Designing a helical minibinder for acyl carrier protein

The target, a bacterial acyl carrier protein: MDNIREEIRQYILSQFLPGERSANLQDDTPLLTSGIVDSLGMLRMIGFIEQRFVIEVDAHDATVDNFERIQDIAVFIESKRATRK

The starting binder, 83 residues long: DEEEELEEELEEIVEELFQEIMEELEEVREELQEVKKKASDGDDEDEEDKIEALKKKQFSILREGLERINEYRRAFRRKLRQQ

Predicted structure:
């Protein structure tokens, strides 16, 4: 019962889409290729993710495949949490 | 505990590295915004090439910055194991 997707959605809405309704941001909405999140935004989001979920994002993890959609980010976070021990 | 104090030091330095990378990316974002502003004013196709180059520069700064942090973390922890 993990709120990862919802926490990421709220972060994106507050940081990149202020004033936007949450219904306009779906789990499968492209973030990087759409321009909603640029490289600076991606780094800010990585900092948030590291602190909130207590994981480390390596350079080779910072890919479009891992960060393009909320659903991709959630899967990535779960993967890193499962191997962090 | 001595180990806990060292982990706090690592976190502070990593946070400083994050801030340095963000500043570099902010500068490129500002340059990107200026190029986009000129493109809307002048309808210059050369601006599309500049925009693409700046986007590539941003992403390389991001990845190189994360690599610096990754290497710092590894070096710091290696030093702890030697103590």
């Amino acid at each position: 019962m993990d709120n990862i997707r919802e926490e990421i959605r709220q972060y994106i809405l507050s940081q990149f889409l202020p004033g936007e309704r949450s219904a306009n941001l779906q789990d499968d909405t492209p973030l990087l290729t759409s321009g909603i999140v640029d490289s600076l935004g991606m780094l800010r989001m990585i900092g948030f993710i590291e602190q909130r979920f207590v994981i480390e994002v390596d350079a080779h993890d910072a890919t479009v495949d891992n960060f393009e959609r909320i659903q991709d980010i959630a899967v990535f976070i779960e993967s890193k949490r499962a191997t962090r021990k | 505990d001595e180990e806990e104090e060292l982990e706090e030091e690592l976190e502070e330095i990593v946070e400083e590295l994050f801030q340095e990378i963000m500043e570099e990316l902010e500068e490129v974002r500002e340059e990107l915004q200026e190029v986009k502003k000129k493109a809307s004013d002048g309808d210059d196709e050369d601006e599309e090439d500049k925009i693409e180059a700046l986007k590539k520069k941003q992403f390389s700064i991001l990845r190189e910055g994360l690599e610096r942090i990754n290497e710092y973390r590894r070096a710091f922890r290696r030093k702890l194991r030697q103590q």

The site on the target centered on a helix with a greasy face formed by L40, M42, L43 and I46, alongside S39, R44, G47 and A59. Acidic D38, E50, E56 and D58 lay around it. The binder met this surface with two helices, the first presenting F18, I21, M22, L25, E26 and R29, the second Q58, F59, L62, R63, L66, N70, R73 and R77.

Nothing here was measured: all structures and binding effects were computed. Every change was made to the binder, starting from the best design so far.

The binder with M22->Q and N70->S was predicted to match the starting design. On the first helix, glutamine kept methionine's contact with the target's L40, lost L43 and hydrogen-bonded to R44. On the second, serine gave up a hydrogen bond to the target's A59 backbone for one to D58. The trades may have evened out, and neither change was kept.

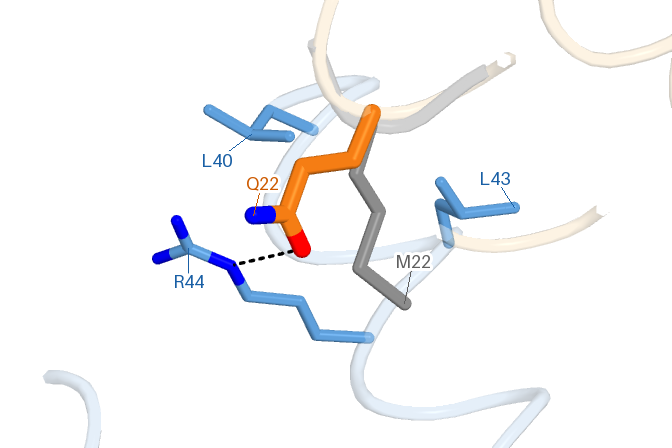
M22->Q beside the target's L40, L43 and R44, with the old side chain in gray, the new one in orange and target residues in blue. These views use one predicted model apiece and draw its polar contacts as dashes; a bond that most other predictions lack is treated as absent in the text.

Once L25->R, E26->M and R63->H were made, the modelled grip was far looser. No reliable pose emerged. L25 had nestled against the target's S39, L40 and L43, an awkward place for a charge, although E26's contact with L40 and R63's backbone hydrogen bonds were also at stake.

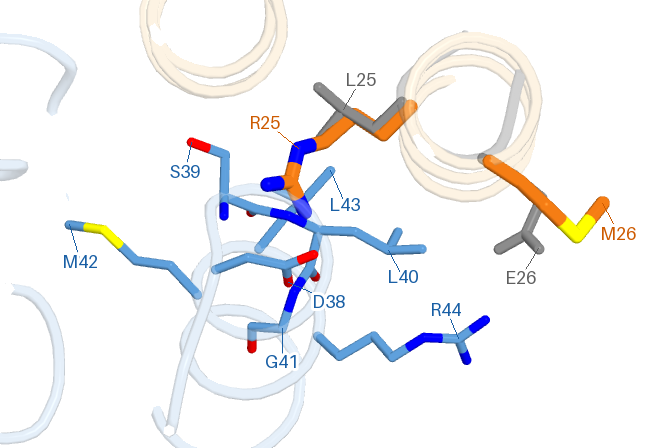
L25->R and E26->M laid onto the earlier pose, near target residues D38 through R44.

L25->F, Q58->M and R73->L were expected to lower affinity sharply. The model could not place this variant with confidence. Besides altering two side chains next to the target's S39, it removed the arginine that had paired with the target's E50 and E56. Crowding or lost charge pairing could have been responsible.

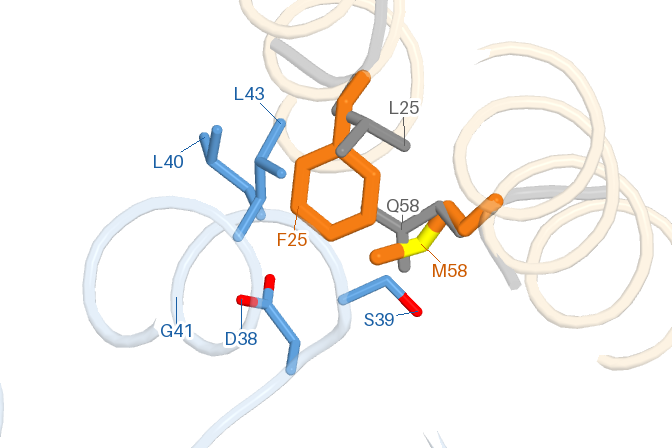
L25->F and Q58->M laid onto the earlier pose, near the target's D38, S39, L40, G41 and L43.

If tested, L25->A with E67->A and R73->W was predicted to come out far behind the starting design. Its position on the target was uncertain too. E67 had only grazed the target's A59, so the likelier costs were shrinking L25 and replacing R73's charge with a bulky ring.

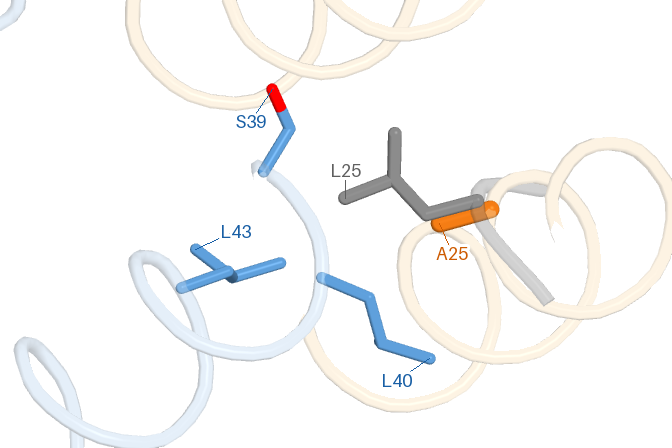
L25->A laid onto the earlier pose, beside the target's S39, L40 and L43.

The computed effect of L62->A and E67->V on binding was negative. L62, on the second helix, had rested against the target's S39, M42 and L43, whereas alanine hardly reached S39. Valine made better contact with the target's A59, but apparently could not make up for the hollow.

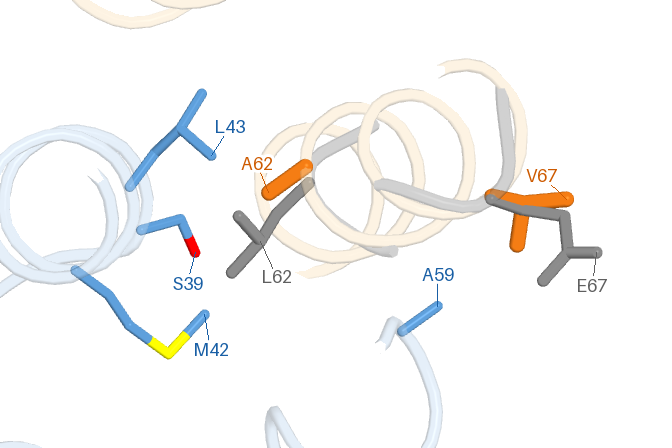
L62->A and E67->V with the target's S39, M42, L43 and A59.

The binder with Q58->D and F59->L underperformed the starting design in the prediction. Aspartate hydrogen-bonded to the target's S39, where glutamine had simply rested, but leucine lost the ring's contact with the target's M42. That nonpolar contact may have been worth more than the new bond.

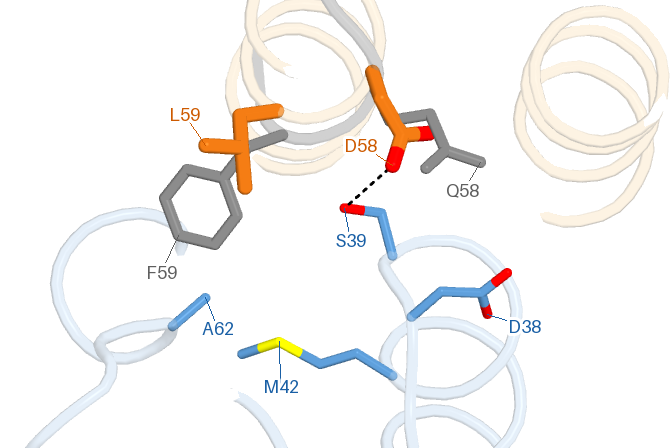
F59->L and Q58->D with the target's D38, S39, M42 and A62.

With R29->K and N70->D in place, the modelled grip was about as tight as before. Lysine preserved the salt bridge to the target's D38, though it left L40. Aspartate kept the hydrogen bond to the target's A59 backbone while putting a like charge near D58. Both substitutions seemed tolerable, but the starting design stayed.

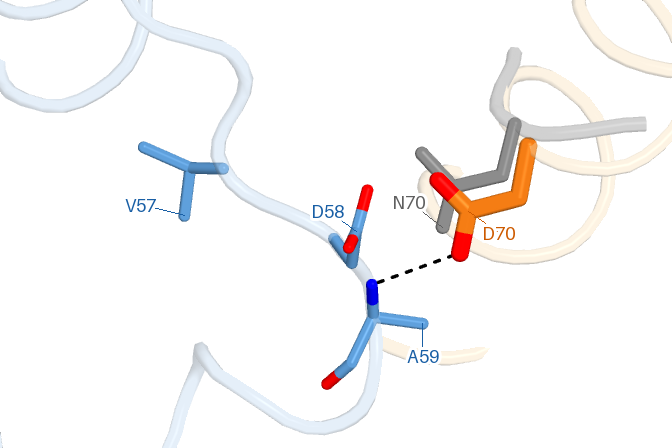
N70->D beside the target's V57, D58 and A59.

I21->M, L25->V and L62->F were expected to reduce affinity severely. No dependable pose was found. All three original residues had touched the target's L43, and all three replacements were hydrophobic, which suggested that shape mattered here as well as greasiness.

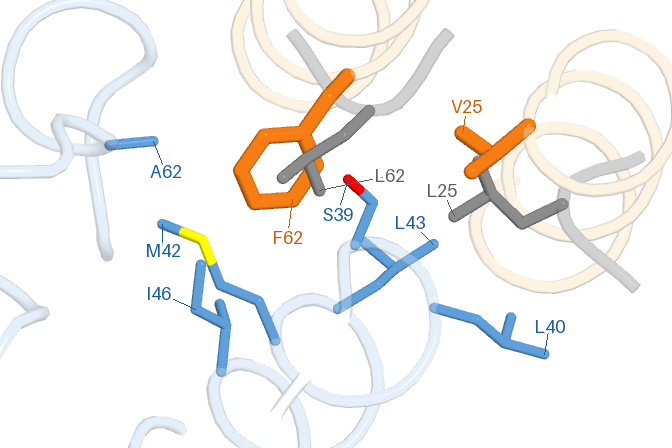
L62->F and L25->V with the target's S39, L40, M42, L43, I46 and A62.

In a test, E23->Q with Q58->M was predicted to finish ahead of the starting design. Position 23 had no lasting target contact either way, and methionine leaned on the target's S39 as glutamine had. The binder's E26 gained a salt bridge to the target's R44, but it had also done so in both variants that tied, so the contacts did not clearly explain the gain. Both changes were carried forward in the new best design so far.

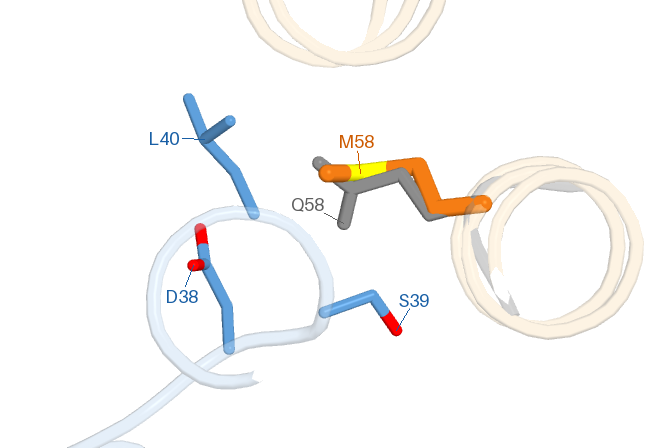
Q58->M beside the target's D38, S39 and L40.

The predicted effect of M22->P, L25->V and F59->R was strongly negative. The complex had no trustworthy pose. Proline tends to break helices, valine shortened a central side chain, and arginine put a charge where a ring had met the target's M42. Any of these could have hurt.

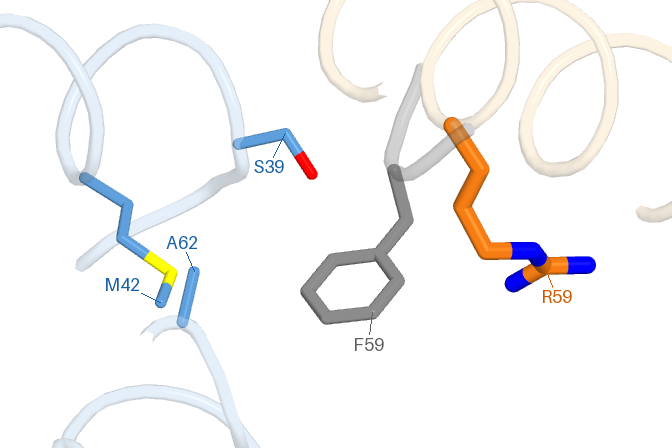
F59->R laid onto the earlier pose, near the target's S39, M42 and A62.

The binder with F59->R and L66->E fell far short of the best design so far in the calculations. Again, its placement was unresolved. These positions had covered the target's M42, I46 and A59, and burying charges against such nonpolar side chains was probably costly.

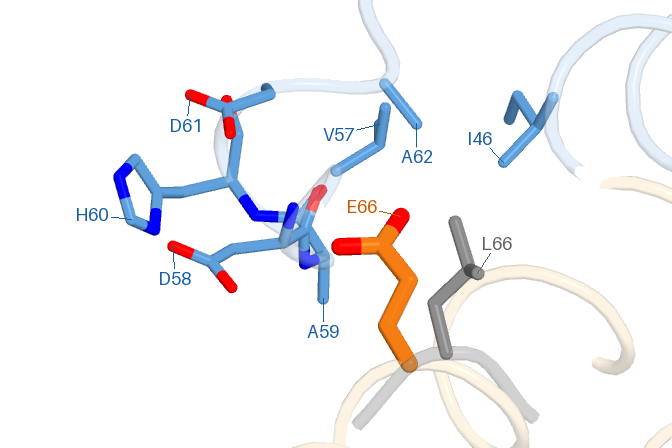
L66->E laid onto the earlier pose, near the target's I46 and V57 through A62.

After M22->D and L25->F, the predicted hold on the target was much weaker. The binder shifted: aspartate hydrogen-bonded to the target's S39, and the new ring met L32 and S39. Both positions left the target's L40 and L43, while the binder's F18 lost I46, G47 and E50. Fresh contacts around the target's L32 and T33 seemed a poor replacement.

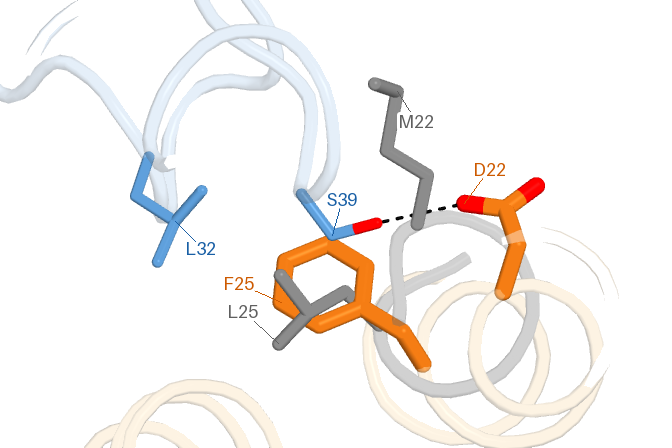
L25->F and M22->D near the target's L32 and S39, with the old binder laid onto the new pose.

F18->L and R29->Q were expected to lower affinity. On the first helix, phenylalanine had spanned the target's L43, I46, G47 and E50, but leucine reached only L43. Glutamine reduced the salt bridge with the target's D38 to a hydrogen bond. Either loss could account for the decline.

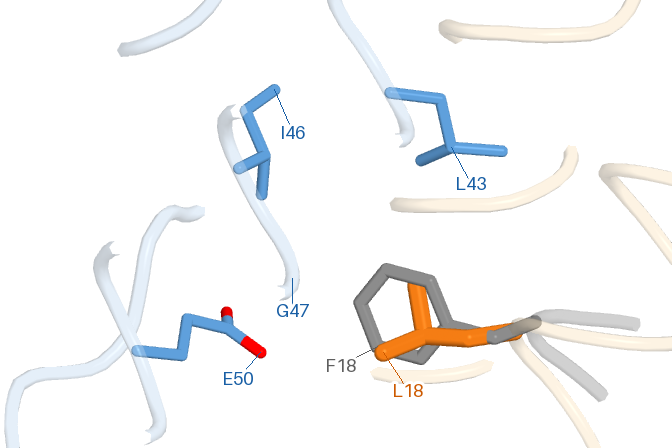
F18->L with the target's L43, I46, G47 and E50.

Put to a test, F18->L with L66->Y and E67->Q was forecast to trail the best design so far by a wide margin. No convincing pose formed. Shrinking F18 and enlarging L66 altered two side chains that had met the target's I46, perhaps spoiling the fit there. E67 had touched only the target's A59.

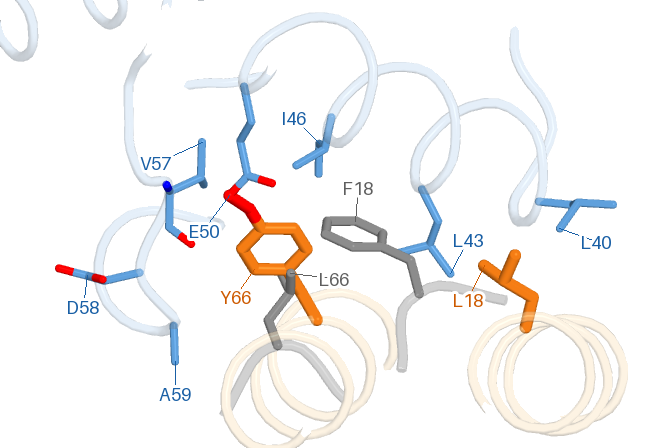
L66->Y and F18->L with the target's L40, L43, I46, E50, V57, D58 and A59.

The modelled effect of L10->M, M22->E and E67->S was positive. Glutamate gave up the target's L43 but still lay along L40 and R44, now forming a salt bridge with the arginine. Position 10 stayed off the interface, and serine only brushed the target's A59. The charge pair was a plausible explanation, though it was never tried alone. All three changes entered the new best design so far.

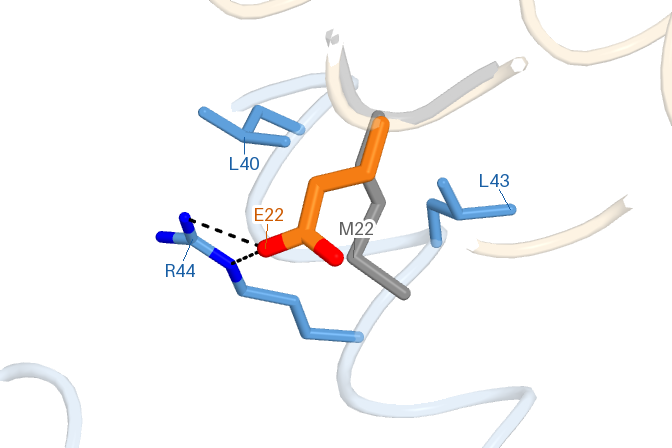
M22->E beside the target's L40, L43 and R44.

The binder with I13->T, R63->I and N70->G was predicted to equal the best design so far. Position 13 had no consistent target contact. R63's hydrogen bonds to the target's A59 and A62 backbone disappeared, as did N70's to D58 and A59. A new salt bridge from the binder's R74 to the target's D58 may have compensated. The changes were not kept.

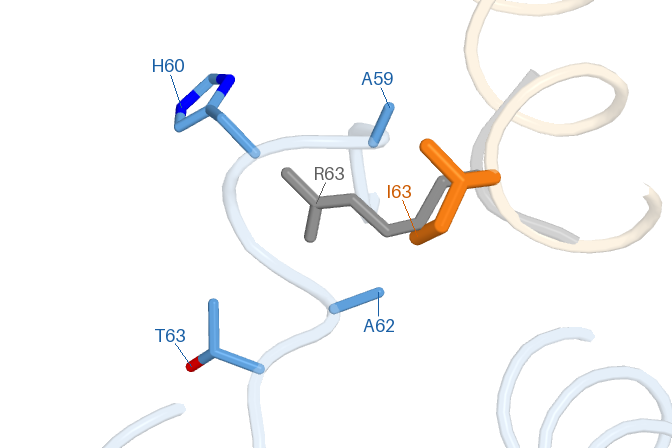
R63->I near the target's A59, H60, A62 and T63.

Once L62->S and R63->M were introduced, the computed grip loosened. Serine scarcely reached the target's S39, M42 and L43, and the binder's L25 and F59 lost contacts too. Methionine rested on the target's A59 and A62 in place of arginine's hydrogen bonds. Since losing those bonds had been tolerated before, the smaller residue at 62 was the likelier cause.

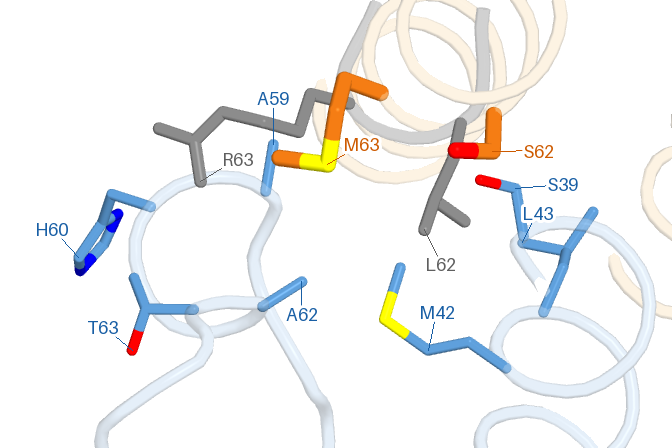
R63->M and L62->S with the target's S39, M42, L43, A59, H60, A62 and T63.

The best design overall carried L10->M, M22->E, E23->Q, Q58->M and E67->S. It was predicted to bind better than the start, with a confidently modelled interface.

Its sequence: DEEEELEEEMEEIVEELFQEIEQELEEVREELQEVKKKASDGDDEDEEDKIEALKKKMFSILREGLSRINEYRRAFRRKLRQQ

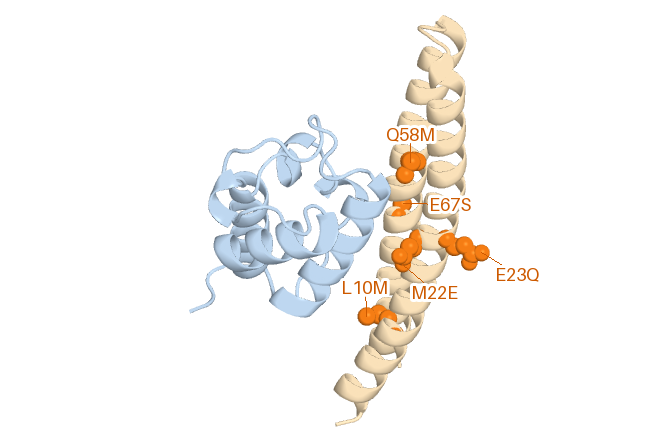
The final complex, with the target in pale blue, the binder in pale orange and side chains that differ from the start as orange spheres.

For this target, the predictions favored a closely fitted hydrophobic center: the binder's F18, I21, L25, F59, L62 and L66 covering the target's L40, M42, L43 and I46. That meant aromatic rings at 18 and 59, and leucines at 25, 62 and 66. Every variant that replaced L25 fared far worse, although each also carried other changes.

Around that center, the predictions favored complementary charges: the binder's E22 and E26 facing the target's R44, arginine or lysine at 29 facing D38, and R73 and R77 facing the acidic edge at E50 and E56. Methionine suited binder position 58, while 63 and 70 were more forgiving. The things to avoid appeared to be shrinking, enlarging or charging the central side chains, putting proline into a helix, and giving up hydrophobic coverage for a lone hydrogen bond.